# Side-chain changes in a minibinder against an RsmD family RNA methyltransferase

The target methyltransferase: MRIISGKYKSRRIQVPASLKARPTTDFAKEGLFNVLNNLVEWDDLTALDLFTGTGSIAFELISRGASYVVGVEKNPLHYRFICKTQELLGAKELFLIRTDVFKYLQHVTQPFDLIFADPPYDLPDLEKIPEIIIRKELVKEGGFFVMEHSVKHDFSQLPHFRECRHYGNVHFSIFAF

The starting binder, 70 residues long: NKFKKGFEELLELAKKWNLSPEQKEEAGILLALIYTASKVIAKAGPKNATEAQYEALEKYYKELKEVQAQ

Predicted starting complex, target first:
């Protein structure tokens, strides 16, 4: 994976082929962050990265100036890879938690400036993730929630929906609070 | 540095708890939530931390104590 901008710009981190994560393509990631760059104040940003995967989004946020990122990743192979990458980059801003995202969401009540979620496209109850985040008020006023999904889902009728961007088969629904 | 000292003491106490695997996972989530909420409060300072941030921290400590009691 490649870090696009910020203090880790142009860093290349090799993702082992044995990791069976669906990585966001460089094209989709660049498109998303071009949009967010016009919306988000990077410095001192607090963020939550649900389904952290390889850490591509979490490390990008830190590279751009996020002061604190919580990553939630259930898979032990991904968790260990992210921890190793964190050590390599010296990314002290990442706090990685190995647990199920729905269990994490059950307990969390503090808000964040930005929440990103990239669930597996076939995850049961995937559509409940935006509902929980909205209902529990987990996004600070002026903040954003971004949900990655396929064309099979449409969140445009939910409260706080702002827009949906797509880059090939990758869709990002953006909510503004 | 009251929050840092309290957090380290809580970690040492939690290691001594005789928890099931499910209870260990729940305690781990709550400890992570306590840590992250404490960092936000410390960064913001007492005058800039919101009531919601303090309430979240209190809620997590209460829930963690309930896990210990089970």
């Amino acid at each position: 994976m490649r870090i696009i901008s910020g203090k880790y710009k142009s860093r290349r981190i090799q993702v082992p082929a044995s990791l069976k994560a669906r990585p966001t393509t460089d094209f989709a990631k660049e498109g998303l962050f071009n949009v967010l760059n016009n919306l988000v104040e990077w410095d001192d940003l607090t963020a939550l990265d649900l389904f952290t995967g390889t850490g591509s989004i979490a490390f990008e946020l830190i590279s751009r100036g996020a002061s604190y990122v919580v990553g939630v990743e259930k898979n032990p192979l991904h968790y260990r890879f992210i921890c190793k990458t964190q050590e390599l980059l010296g990314a002290k801003e990442l706090f990685l938690i190995r647990t199920d995202v729905f269990k994490y969401l059950q307990h969390v009540t503090q808000p964040f400036d930005l929440i990103f979620a990239d669930p597996p496209y076939d995850l049961p109850d995937l559509e409940k993730i935006p509902e929980i985040i909205i209902r529990k008020e987990l996004v600070k006023e002026g903040g954003f929630f971004v949900m990655e999904h396929s064309v099979k889902h449409d969140f445009s009728q939910l409260p706080h929906f702002r827009e949906c961007r797509h880059y090939g088969n990758v869709h990002f629904s953006i909510f503004a609070f | 540095n009251k929050f840092k000292k309290g957090f380290e003491e809580l970690l040492e106490l939690a290691k001594k708890w005789n928890l099931s695997p499910e209870q260990k996972e729940e305690a781990g989530i709550l400890l992570a939530l306590i840590y992250t909420a404490s960092k936000v409060i410390a960064k913001a300072g007492p005058k800039n931390a919101t009531e919601a941030q303090y309430e979240a921290l209190e809620k997590y400590y209460k829930e963690l104590k309930e896990v210990q009691a089970q």

The site combines a largely hydrophobic strand surface (target Tyr68, Val70, Phe95, Ile97), a helix (Lys103, Tyr104, His107) and loops (Thr99, Val108, Thr109, Gln110). Binder helix 2 lies across it, while helix 3 meets the loop around target Gln110.

Every structure and binding effect here is a prediction model's presumably reasonable guess, not a measurement. Each variant is built on and compared with the template, meaning the best design so far, and all changes are in the binder.

## 1. p.Ala56Leu

Predicted affinity rises sharply with p.Ala56Leu, and this variant becomes the template. In helix 3, alanine touches target Thr109 and Gln110, whereas leucine rests against Gln110 alone.

The binder also shifts: its helix 1 residues Phe7 and Leu11 reach target Phe95, while its Glu26 and Leu30 leave target His107. The gain may owe as much to this repositioning as to leucine's own packing.

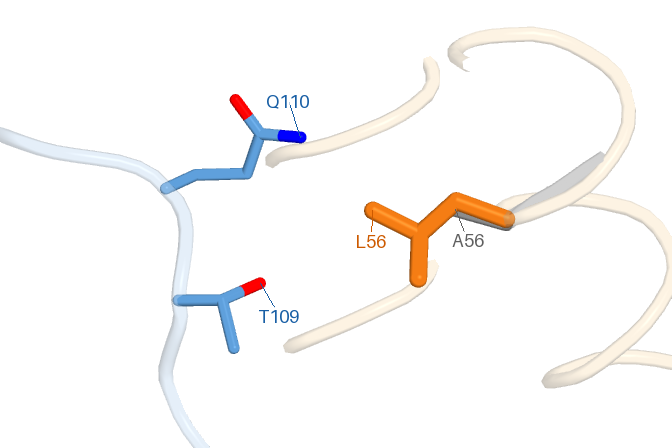
p.Ala56Leu, with the old binder overlaid on the new pose, the old side chain gray, the new one orange, and target Thr109 and Gln110 blue. These views use one predicted model apiece and draw its polar contacts as dashes; some don't hold up in repeat predictions, and the text doesn't count them.

## 2. p.Leu33Val

The p.Leu33Val variant scores far below the template. From helix 2, leucine spans target His107 and Val108, but valine reaches only His107. Its shorter reach and weaker helix preference may both contribute.

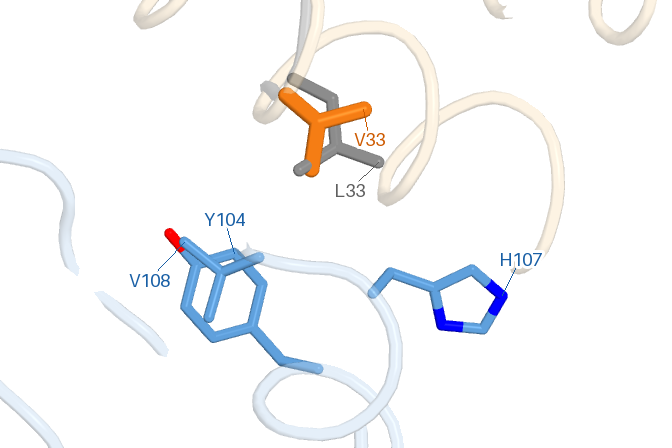
p.Leu33Val beside target Tyr104, His107 and Val108.

## 3. p.Tyr35Phe

With p.Tyr35Phe, predicted affinity is essentially unchanged, so the template stays. Either ring on helix 2 lies against target Tyr68 and Phe95, and phenylalanine also meets Val70. The hydroxyl appears dispensable.

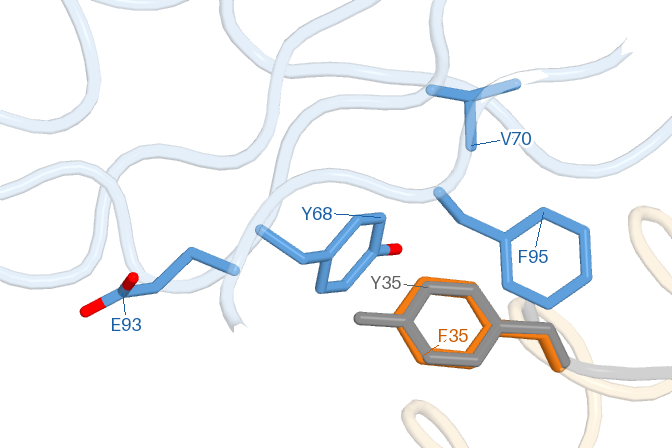
p.Tyr35Phe with target Tyr68, Val70, Glu93 and Phe95.

## 4. p.Leu11Met, p.Leu33Met, p.Tyr35Val, p.Val40Asn

Together, p.Leu11Met, p.Leu33Met, p.Tyr35Val and p.Val40Asn make a much poorer predicted binder and are dropped. Binder Met11 loses target Phe95, and Met33 loses target Val108, although Val35 still touches target Tyr68 and Phe95.

Binder Val40 only grazes target Gln110, whereas Asn40 hydrogen-bonds to it, to Lys140 and to the Pro111 backbone. These bonds apparently cannot offset the lost packing, but no single change can be blamed.

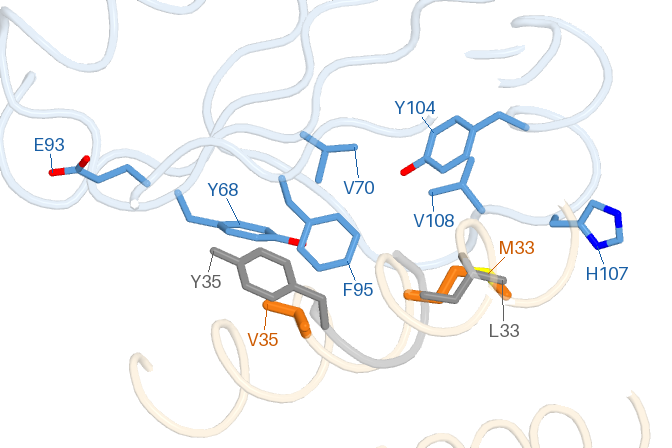
p.Tyr35Val and p.Leu33Met amid target residues including Tyr68, Phe95, His107 and Val108.

## 5. p.Leu56Tyr

Predicted affinity falls steeply with p.Leu56Tyr, so leucine stays. Tyrosine keeps the contact with target Gln110 and adds Thr109 and Pro111. The contacts do not explain the loss, though a rigid ring may fit this loop awkwardly.

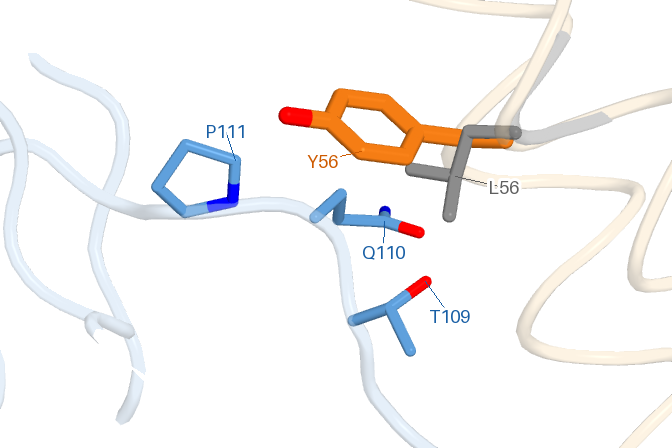
p.Leu56Tyr near target Thr109, Gln110 and Pro111, with the old binder overlaid on the new pose.

## 6. p.Leu11Pro

The p.Leu11Pro variant underperforms the template in silico. Leucine leans on target Phe95, while proline has no lasting partner on the target. Proline also lacks a backbone amide hydrogen, so it may disturb helix 1.

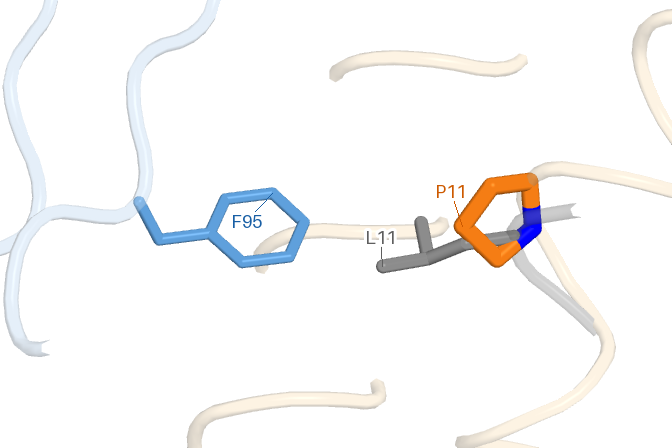
p.Leu11Pro next to target Phe95.

## 7. p.Ile29Val, p.Leu31Asn, p.Ala32Val, p.Leu33Val

The combination of p.Ile29Val, p.Leu31Asn, p.Ala32Val and p.Leu33Val is predicted to bind far worse and is discarded. In the template, this stretch of helix 2 covers the target from Phe95 and Ile97 across to His107 and Val108.

The variant cannot be placed reliably, so its contacts are unknown. Although p.Leu33Val is costly alone, the other changes' shares are unresolved.

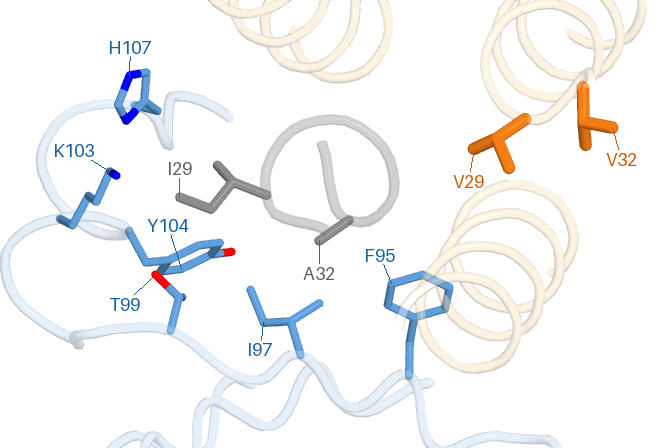
p.Ile29Val and p.Ala32Val superimposed on the earlier pose, near target Phe95, Ile97, Lys103 and His107.

## 8. p.Ile29Ala

With p.Ile29Ala, the design scores far below the template. Isoleucine, on helix 2, nestles against target Thr99, Lys103 and His107, while the alanine variant has no dependable placement. A methyl group is probably too small to fill that space.

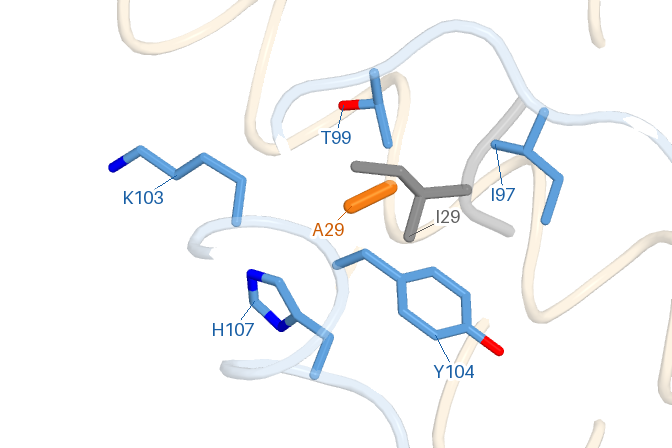
p.Ile29Ala with target Ile97, Thr99, Lys103, Tyr104 and His107.

## 9. p.Thr36Val

The p.Thr36Val variant is a better predicted binder and becomes the template. Threonine on helix 2 touches target Tyr68, and valine extends that to Gln110 and Phe112. Swapping a hydroxyl for a methyl preserves the shape and probably suits the aromatic neighbours better.

Binder Lys43 also loses a close approach to the similarly charged target Lys140, which may help.

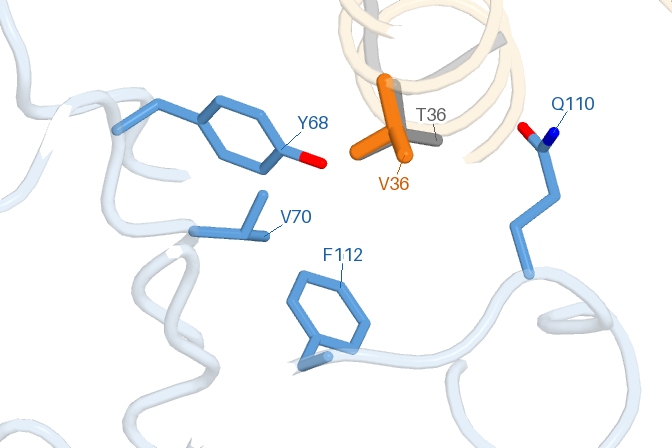
p.Thr36Val among target Tyr68, Val70, Gln110 and Phe112.

## 10. p.Tyr35Phe

On the Val36 background, p.Tyr35Phe scores about level with the template and is not adopted. The ring again retains target Tyr68 and Phe95 and picks up Val70, suggesting that either aromatic side chain serves.

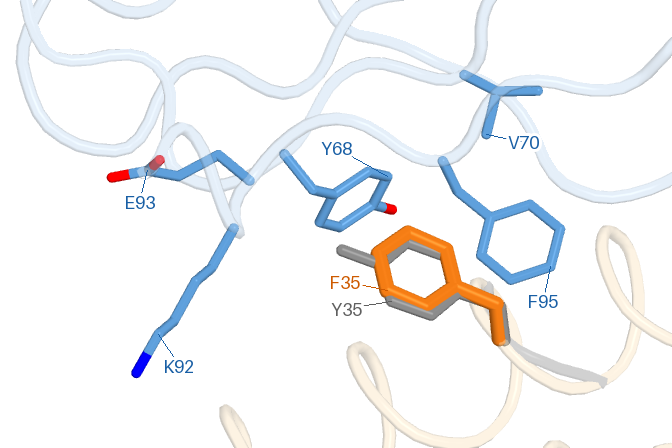
p.Tyr35Phe facing target Tyr68, Val70, Lys92, Glu93 and Phe95.

## 11. p.Leu11His, p.Leu13Glu, p.Tyr35Phe, p.Lys39Asn

The variant carrying p.Leu11His, p.Leu13Glu, p.Tyr35Phe and p.Lys39Asn outperforms the template in silico, and all four changes carry forward. Binder His11 keeps target Phe95, Asn39 keeps target Tyr68, and Phe35 adds target Val70. Position 13, in helix 1, has no persistent target contact either way.

Such similar contacts leave the gain unexplained. Since p.Tyr35Phe is neutral alone, the other changes or the combination presumably matter.

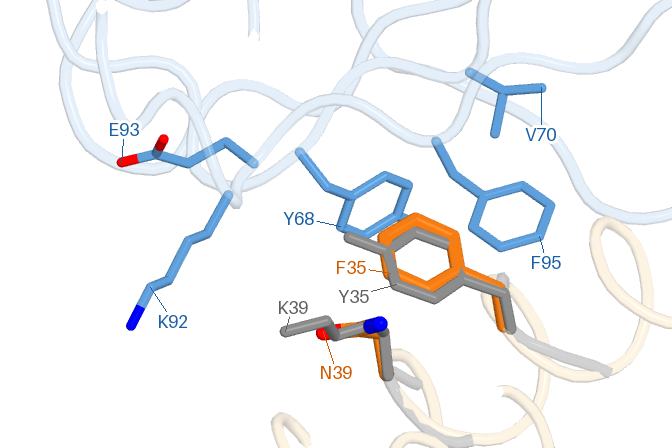
p.Tyr35Phe and p.Lys39Asn with target residues including Tyr68, Val70 and Phe95.

## 12. p.Ala32Ile

Predicted affinity falls sharply with p.Ala32Ile, so alanine is retained. From helix 2, alanine sits against target Phe95 and Ile97, and isoleucine additionally reaches Val70 and Tyr104.

However, binder His11 and Leu31 lose target Phe95, and binder Phe35 loses target Val70. The extra bulk seems to wedge other side chains off the strands.

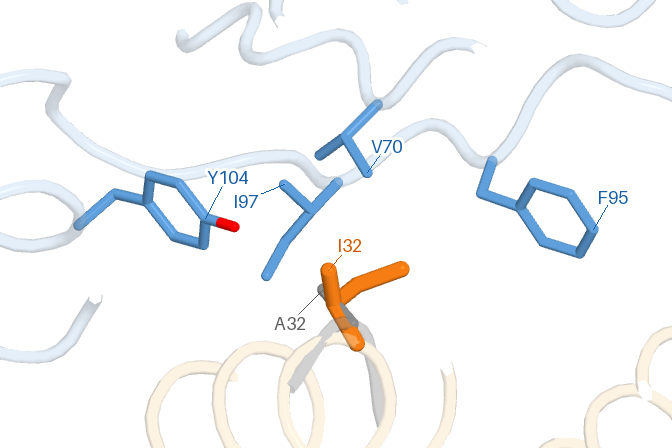
p.Ala32Ile against target Val70, Phe95, Ile97 and Tyr104.

## 13. p.Phe35Glu

The p.Phe35Glu variant is a far poorer predicted binder than the template. Phenylalanine covers target Tyr68, Val70 and Phe95, but glutamate keeps only Phe95, which binder Phe7 and His11 now leave. A carboxylate is probably a poor substitute for a ring on this hydrophobic patch.

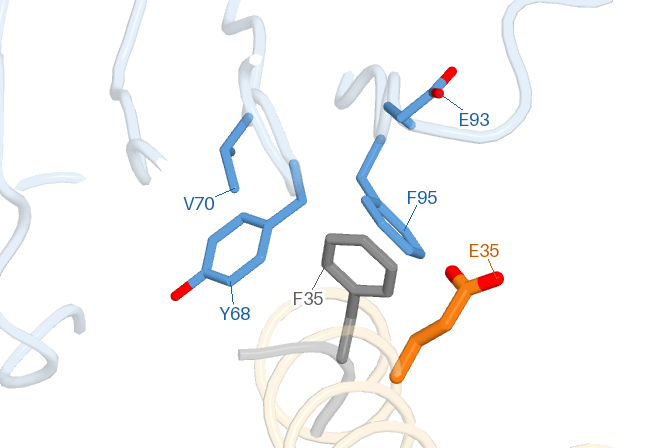
p.Phe35Glu beside target Tyr68, Val70, Glu93 and Phe95.

## 14. p.Val36Asp

With p.Val36Asp, the design is predicted to bind much worse, and valine stays. Aspartate retains target Tyr68, Gln110 and Phe112 and even hydrogen-bonds to Tyr68, but binder Ala37 loses its backbone bond to target Gln110. Stripping water from a charge here likely costs more than the new bond repays.

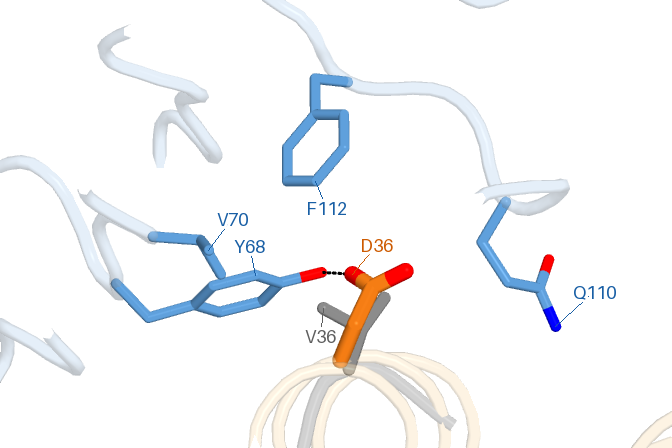
p.Val36Asp among target Tyr68, Val70, Gln110 and Phe112.

## 15. p.Ile29Gln

The p.Ile29Gln variant heavily underperforms the template in silico. Isoleucine's fit against target Thr99, Lys103 and His107 gives way to an uncertain placement. Taken with the alanine result, this suggests that the position needs nonpolar bulk.

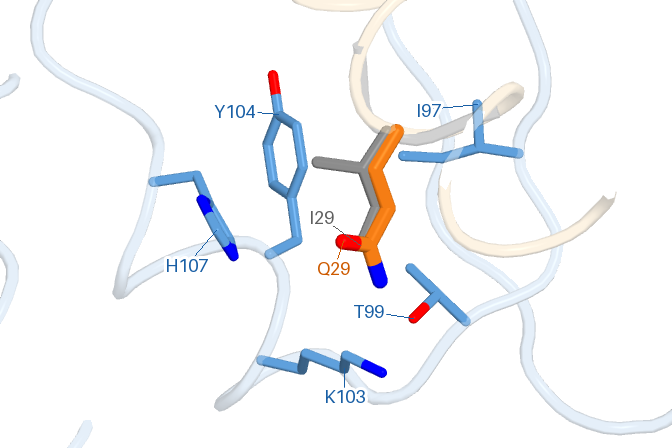
p.Ile29Gln superimposed on the earlier pose, near target Ile97, Thr99, Lys103, Tyr104 and His107.

## What the predictions favor

The best design is variant 11, which scores far above the start. It carries p.Leu11His, p.Leu13Glu, p.Tyr35Phe, p.Thr36Val, p.Lys39Asn and p.Ala56Leu, and its interface is confidently predicted.

Its sequence: NKFKKGFEELHEEAKKWNLSPEQKEEAGILLALIFVASNVIAKAGPKNATEAQYELLEKYYKELKEVQAQ

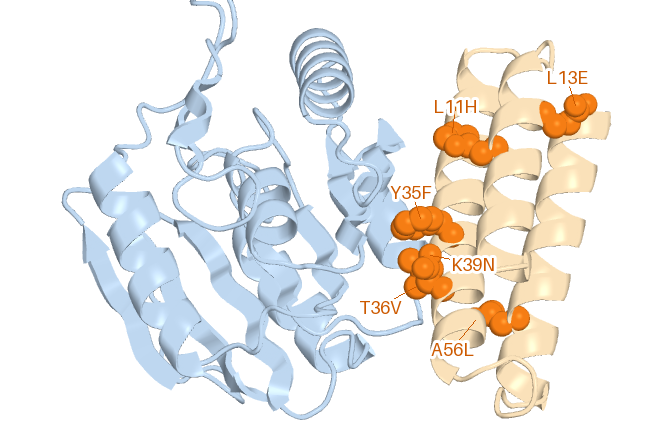
The final complex, with the target pale blue, the binder pale orange and side chains differing from the start as orange spheres.

The predictions favor a closely fitted nonpolar face on binder helix 2. Binder Ile29 and Leu33 supply aliphatic bulk around target His107, and a small Ala32 lies over target Phe95 and Ile97. An aromatic ring at binder position 35 covers target Tyr68 and Phe95, while a nonpolar Val36 meets target Tyr68 and Phe112.

Around that face, the favored design keeps binder Phe7 and His11 on target Phe95, binder Leu56 on target Gln110, and a salt bridge from binder Glu25 to target Lys103.

In the binder, the predictions argue against shortening positions 29 or 33, making 29 polar, enlarging 32, or placing acids at 35 or 36, proline at 11 or tyrosine at 56. Extra contacts or hydrogen bonds alone are no assurance of better predicted binding.